# A Helical Minibinder Against a DUF1801 Domain-Containing Protein

The starting design was an 82-residue minibinder that laid two helices against a largely helical patch on its target, a DUF1801 domain-containing protein. All structures described here were computed models, and the binding outcomes were predicted from them rather than measured.

Target sequence: MRSILRPAALIETWFDNLRPEQRDLARILRALVQDASSELVQTVKWGNLMFTHEGTHAVAIVMHKDHANLQIFNGASLSDQFPELEGTGRGMRHIRFRYRYPVDEDLVREVVQACVDLMALSPRTGPGALTEEH

Starting design: DEGLTLEEKKALARRKLKILIKFVRLAAKKAKKFGPTPKDPADFKRIMARAKEIFKPLAQYLEPQSVKEFYELVDNLIKEVE

The binder's first helix supplied most of the interface. Ile19 and Leu20 lay against target Leu121, Phe23 against target Leu78, Gln81 and Leu118, and Leu26 against target Glu110 and Ala114. Farther along, Ala27 met target Gln81, while Lys30 and Phe34 reached a target loop at Phe82 and Pro83. Salt bridges linked Lys22 to target Asp117, and both Lys29 and Lys30 to target Glu110.

On the binder's second helix, Asp43, Arg46 and Ile47 gathered around target Asp80, and Arg50 hydrogen-bonded to the backbone of target Ser77. Each design below was made by changing the best binder up to that point, called the template.

## The surfaces around target Asp80 and Leu121

Design 1 changed Arg46 to Ile and was predicted to bind more weakly. The arginine had formed a salt bridge with target Asp80, which a short, uncharged side chain could not supply. That loss may have mattered, but the variant could not be placed reliably on the target, so its contacts were unknown. The starting design remained the template.

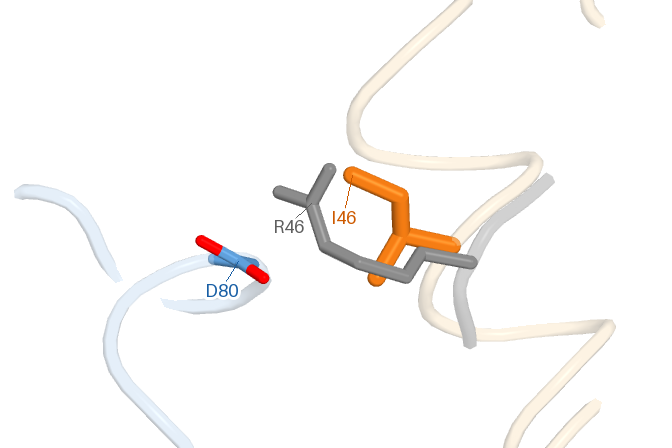
Arg46 to Ile beside target Asp80, with the old side chain in gray, the new one in orange and target residues in blue. The close-ups each come from a single predicted structure, whose polar contacts are dashed; a bond that most other predictions lack is treated as absent in the text.

Design 2 changed Ile19 to Thr, on the first helix, for a predicted gain. Threonine is branched like isoleucine but smaller and more polar, and it touched the same target residues, Asp117 and Leu121. Nearby, the binder's Phe23 gained contact with target Ala114. The helix may have settled a little differently, though the contacts at position 19 did not explain the gain. Thr19 was carried forward.

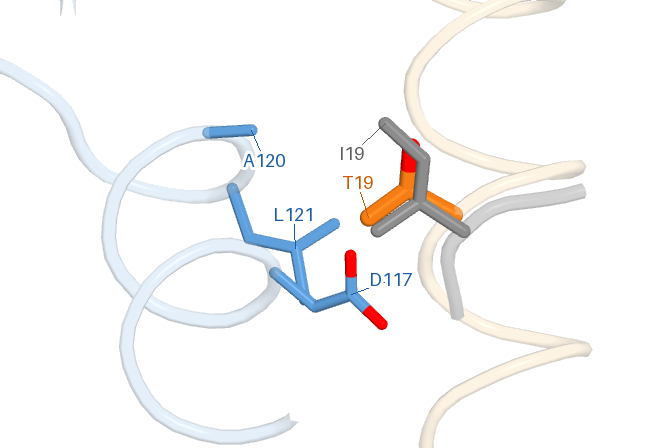
Ile19 to Thr, with target Asp117, Ala120 and Leu121.

Design 3 combined Leu20 to Ile with Ile54 to Tyr and was predicted to impair binding severely. The original residues, one from each helix, had both rested against target Leu121, and the variant had no dependable binding orientation. Altered branching at one position or a bulky ring at the other could have spoiled this hydrophobic fit. Neither change was kept.

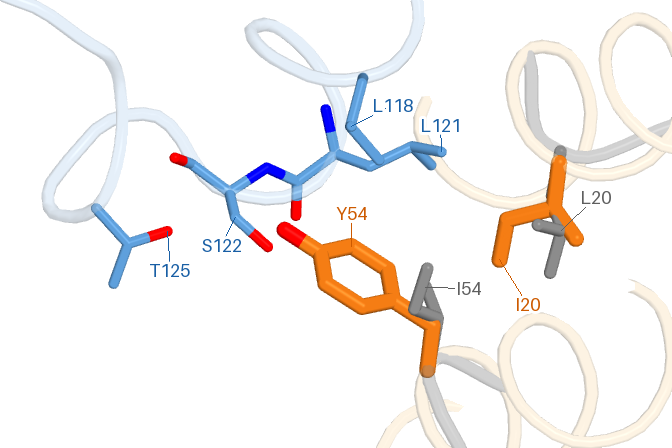
Leu20 to Ile and Ile54 to Tyr, overlaid on the template's pose, with target Leu118, Leu121, Ser122 and Thr125.

Design 4 changed Arg46 to Phe, Arg50 to Val and Ile54 to Ala, and was far inferior by the score. In the template, Arg46 had paired with target Asp80, Arg50 had reached target Ser77 and Leu118, and Ile54 had covered target Leu121. Removing two charges and shrinking a hydrophobic side chain plausibly loosened the second helix's hold, but the model was too uncertain to show new contacts. The template stood.

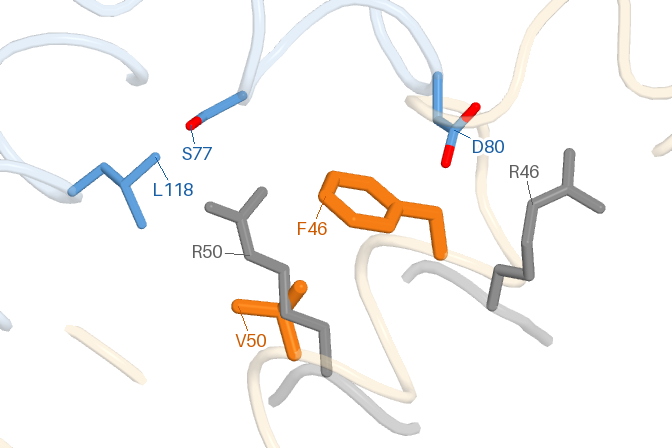
Arg46 to Phe and Arg50 to Val, overlaid on the template's pose, with target Ser77, Asp80 and Leu118.

Design 5 changed Leu26 to Lys, Arg46 to Lys and Arg50 to Pro, giving a large predicted loss. Leu26 had nestled against target Glu110, Gln113 and Ala114, while the arginines had engaged target Asp80, Ser77 and Leu118. No trustworthy arrangement emerged for the variant. Proline tends to disrupt helices, and lysine is costly to bury, but the loss could not be assigned to any one change. All three were dropped.

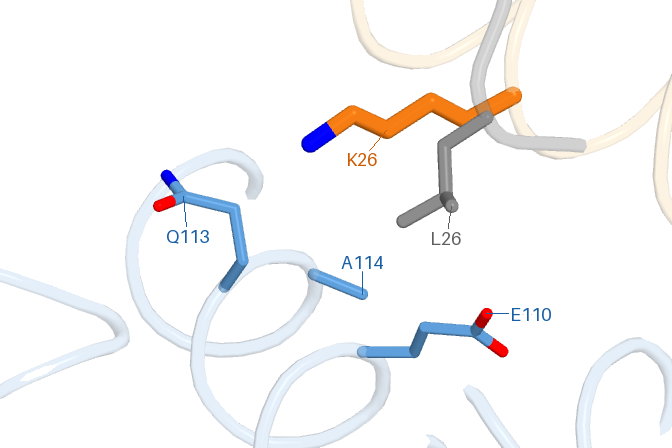
Leu26 to Lys, with target Glu110, Gln113 and Ala114.

## The target loop and its flanking helices

Design 6 changed Lys30 to Arg and was predicted to bind more tightly. The lysine had leaned on target Phe82 and paired with target Glu110. Arginine preserved both interactions, adding a salt bridge to target Glu84 and a hydrogen bond to the backbone of target Gln81. Its broad guanidinium group can serve several partners at once, which probably suited this acidic junction of loop and helix. Arg30 joined Thr19 in the template.

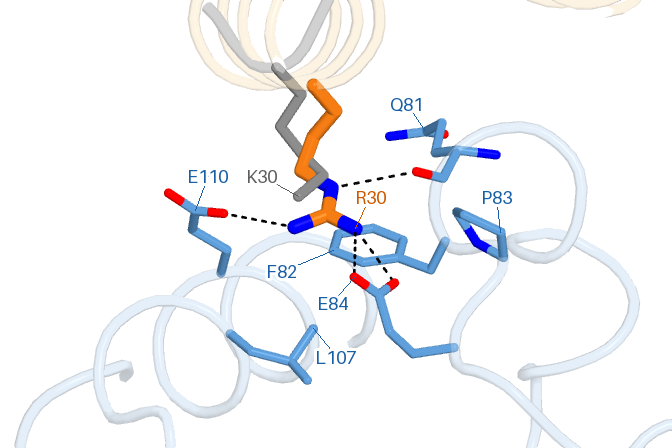
Lys30 to Arg among target Gln81, Phe82, Pro83, Glu84, Leu107 and Glu110.

Design 7 paired Thr19 to Asn with Arg50 to Lys and was predicted to diminish binding sharply. Asn19 touched target Ala120 instead of Asp117 and Leu121. Lys50 gave up the arginine's contacts with target Ser77 and Leu118 and only grazed target Asp80. Both positions had thus withdrawn from the target's leucines, and either could have caused the loss. The pair was discarded.

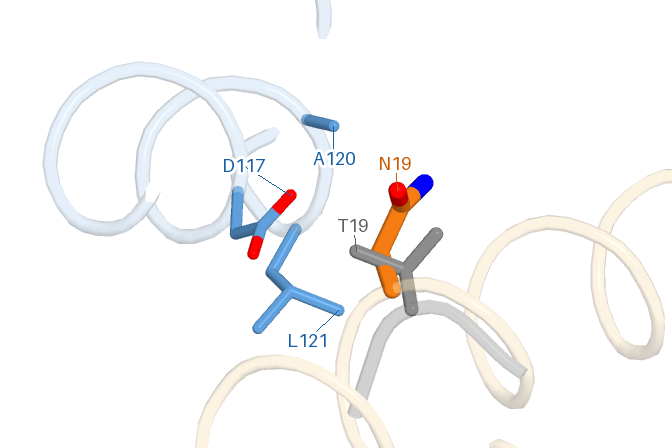
Thr19 to Asn, with target Asp117, Ala120 and Leu121.

Design 8 changed Thr19 to Ile, restoring the starting residue, and left predicted binding about the same. Both side chains lay against target Asp117 and Leu121. Threonine's earlier advantage was not apparent with Arg30 present, suggesting that it depended on the rest of the interface. The template retained Thr19.

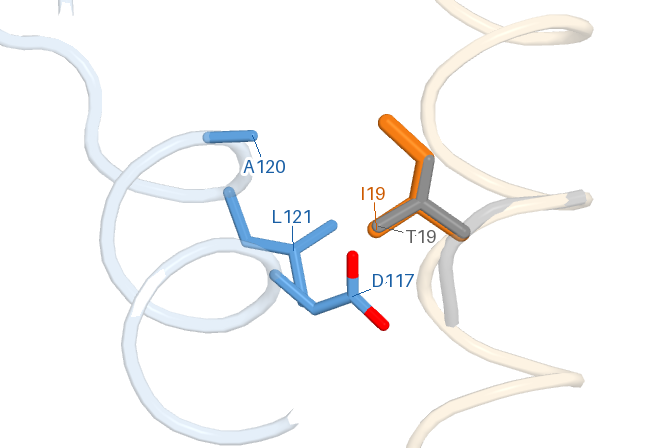
Thr19 to Ile, with target Asp117, Ala120 and Leu121.

Design 9 changed Arg46 to His and Arg50 to Leu, and was about level by the score. The salt bridge to target Asp80 and the hydrogen bond to target Ser77 disappeared, leaving His46 just brushing target Asp80 and Leu50 just reaching target Leu118. Neither polar interaction seemed essential in this template, so a missing salt bridge may not have been the whole explanation for design 1. The changes were not adopted.

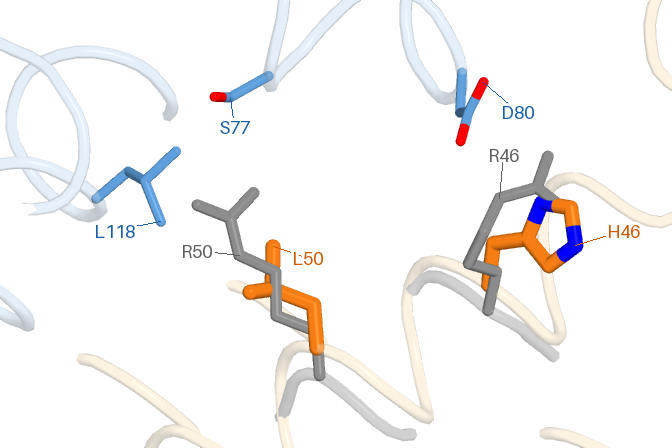
Arg46 to His and Arg50 to Leu, with target Ser77, Asp80 and Leu118.

## The rim of the interface

Design 10 changed Lys16 to Ile and was predicted to bind much more weakly. This first-helix lysine had made only glancing contact with target Ala120, Leu121 and Thr125. In the variant, the binder sat differently, with Ile16 against target Leu10. An exposed hydrophobic side chain may have favored a competing arrangement, which would explain how so peripheral a position could matter. Lys16 stayed.

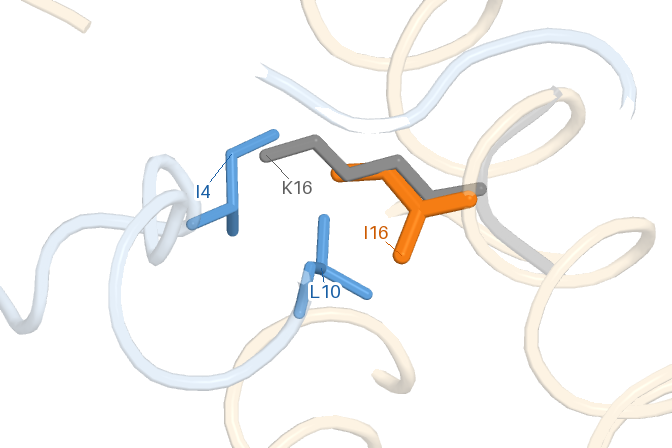
Lys16 to Ile near target Ile4 and Leu10, with the previous binder overlaid on the new pose.

Design 11 combined Thr19 to Ile with Asp43 to Lys and was predicted to improve binding. Ile19 kept the contacts with target Asp117 and Leu121, although the binder's Leu26 lost touch with target Ala114. Asp43 had held a negative charge close to target Asp80, whereas Lys43 met the same residue with a positive one. Since the change at position 19 alone had been neutral in design 8, the gain probably came from relieving this repulsion, even without a new salt bridge. Both changes entered the template.

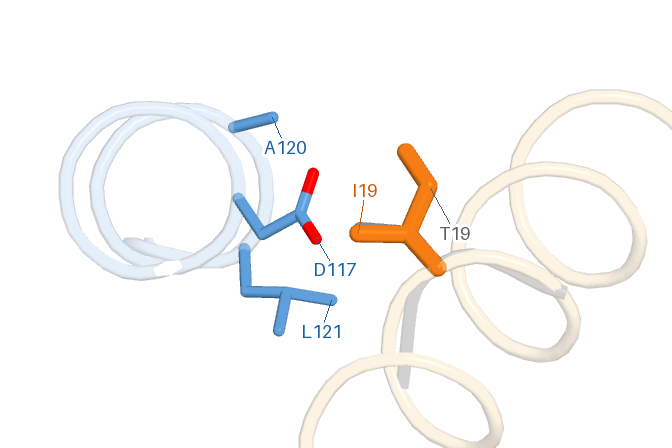
Thr19 to Ile beside target Asp117, Ala120 and Leu121.

## The target's acidic side chains

Design 12 changed Leu26 to Tyr, with a large predicted loss. Tyrosine maintained the leucine's contact with target Glu110 and added a hydrogen bond to it, but the binder's Lys29 lost its salt bridge to that same glutamate. The larger ring may have crowded the site, buying one interaction at the expense of a more useful one. The template kept Leu26.

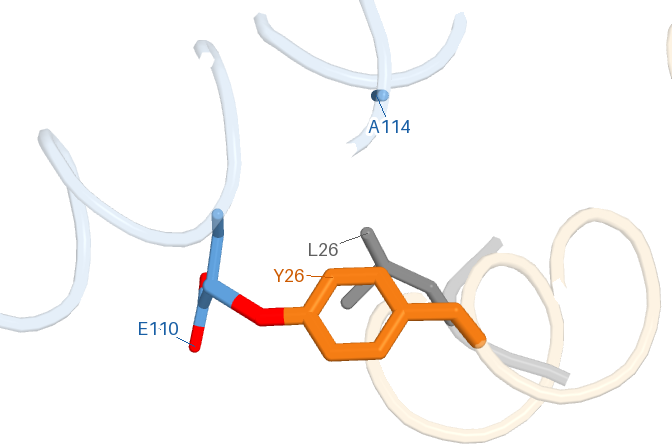
Leu26 to Tyr, with target Glu110 and Ala114.

Design 13 changed Lys43 to Arg and made no appreciable difference to predicted binding. Arginine rested against target Asp80 as lysine had. Unlike at position 30, it found no additional partners, consistent with the idea that removing the negative charge was what counted here. Lys43 was retained.

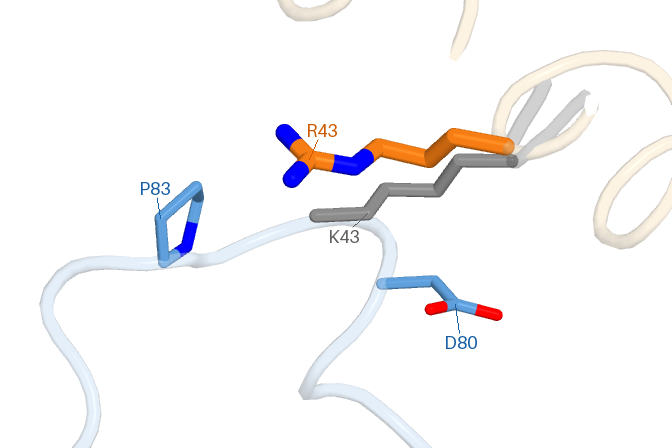
Lys43 to Arg, with target Asp80 and Pro83.

Design 14 changed Lys22 to Arg, Pro41 to Val and Arg50 to Met, and was predicted to boost binding. Arg22 preserved the salt bridge with target Asp117 and also reached target Gln113. Position 41, on the second helix, had no persistent target contact before or after. Met50 lost the hydrogen bond to target Ser77 and only skimmed target Leu118. The added reach of Arg22 was one possible cause, but no variant separated it from the other changes. All three were carried forward.

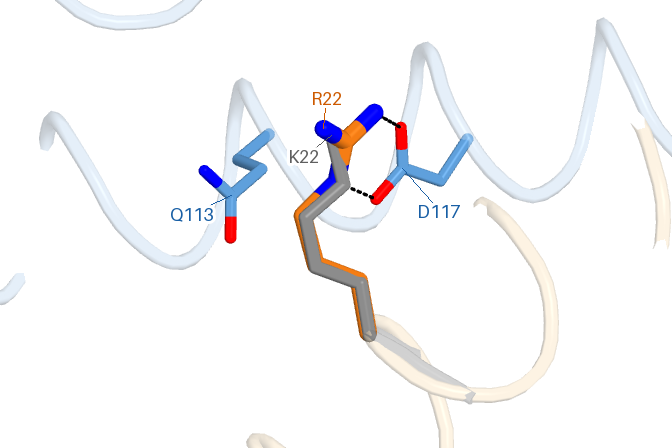
Lys22 to Arg, with target Gln113 and Asp117.

## Along the binder's first helix

Design 15 changed Phe34 to Leu, and predicted binding was essentially unchanged. Either side chain lay against Pro83 in the target loop, suggesting that a hydrophobic surface sufficed there without an aromatic ring. Phe34 remained in the template.

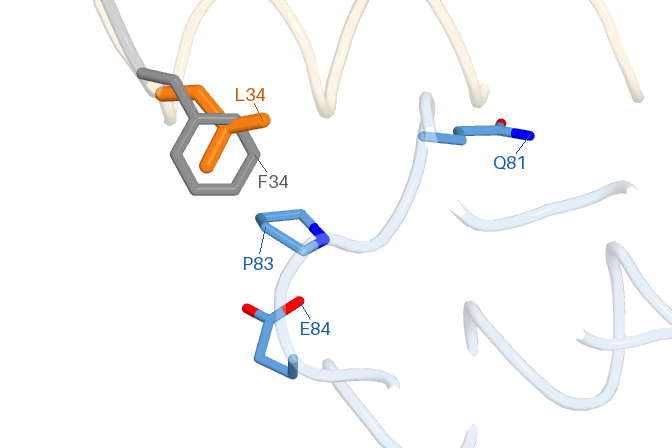
Phe34 to Leu, with target Gln81, Pro83 and Glu84.

Design 16 joined Leu20 to Asn with Leu26 to Tyr and was markedly inferior by the score. Asn20 still touched target Leu121, but set a polar amide against its hydrocarbon. Tyr26 met target Gln113 instead of Glu110, while Arg22 lost its contact with target Gln113 and Lys29 its salt bridge with target Glu110. The broken bridge echoed design 12 and again implicated tyrosine, leaving the share due to Asn20 unknown. Neither change was kept.

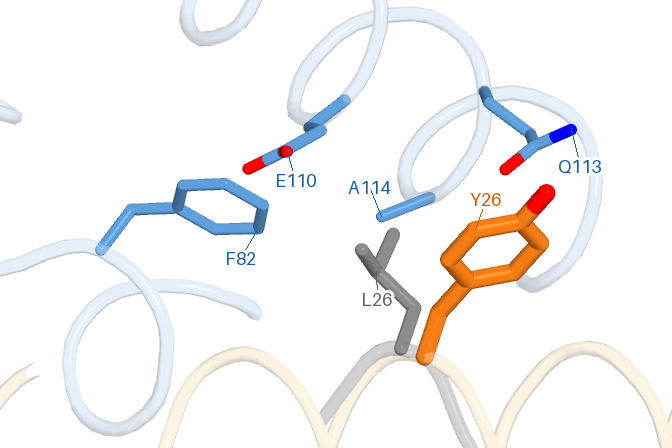
Leu26 to Tyr, with target Phe82, Glu110, Gln113 and Ala114.

Design 17 changed Arg30 to Leu and Ile47 to Trp, and was predicted to bind far more weakly. Leu30 stayed against target Phe82 but could not reproduce the arginine's polar links to target Gln81, Glu84 and Glu110. Trp47 kept the contact with target Gln81 and exchanged target Asp80 for Ser77. Elsewhere, the binder's Lys16 parted from target Leu121, and Ala27 from target Gln81. Lost charge pairing, added bulk or both may have unseated the helices, and the template was left as it was.

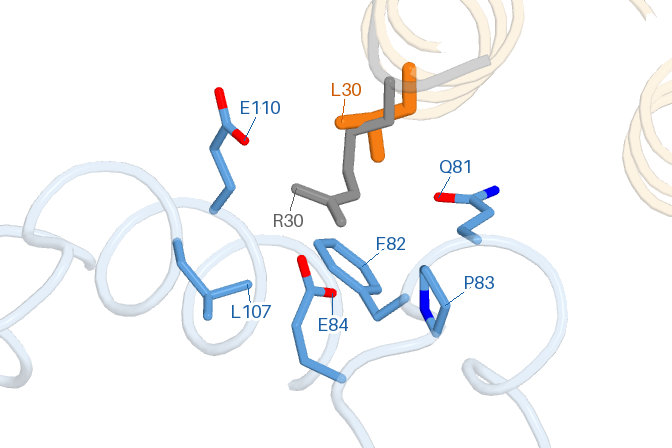
Arg30 to Leu among target Gln81, Phe82, Pro83, Glu84, Leu107 and Glu110.

## The interface as a whole

The best design overall was design 14, which was predicted to bind far more tightly than the starting design. It carried Lys22 to Arg, Lys30 to Arg, Pro41 to Val, Asp43 to Lys and Arg50 to Met, with position 19 back at isoleucine.

Final design: DEGLTLEEKKALARRKLKILIRFVRLAAKRAKKFGPTPKDVAKFKRIMAMAKEIFKPLAQYLEPQSVKEFYELVDNLIKEVE

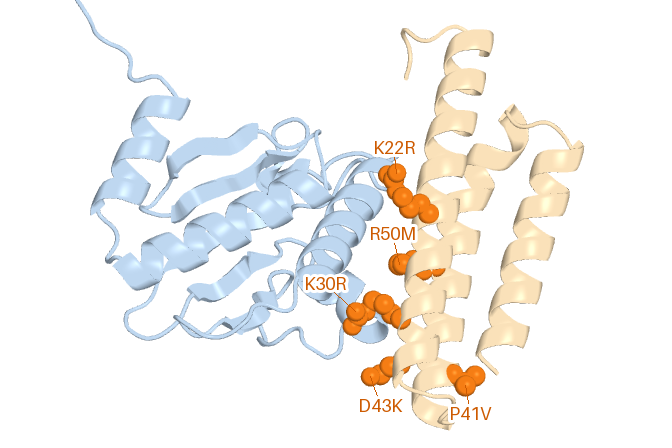
The final complex, with the target in pale blue, the binder in pale orange and side chains that differ from the start as orange spheres.

For this target, the predictions favored a hydrophobic center bordered by positive charge. Binder Phe23, never varied, lay against target Leu78, Ala114 and Leu118, while Leu20, Ile54 and either Ile or Thr at position 19 surrounded target Leu121. Leu suited position 26, and Phe or Leu served at 34. Around this center, Arg22 paired with target Asp117, Lys29 with target Glu110 and Arg46 with target Asp80. The clearest preferences were for Arg at position 30, spanning target Glu84 and Glu110, and for Lys or Arg at 43. Position 50 accepted Leu or Met in the combinations tried.

The predictions disfavored an acidic residue facing target Asp80, a bulky tyrosine at position 26, and isoleucine in place of Lys16 or Arg46. With less certainty about the individual causes, they also argued against combinations that disturbed the packing around target Leu121, put proline at position 50, or removed the charge at 30 while enlarging residue 47.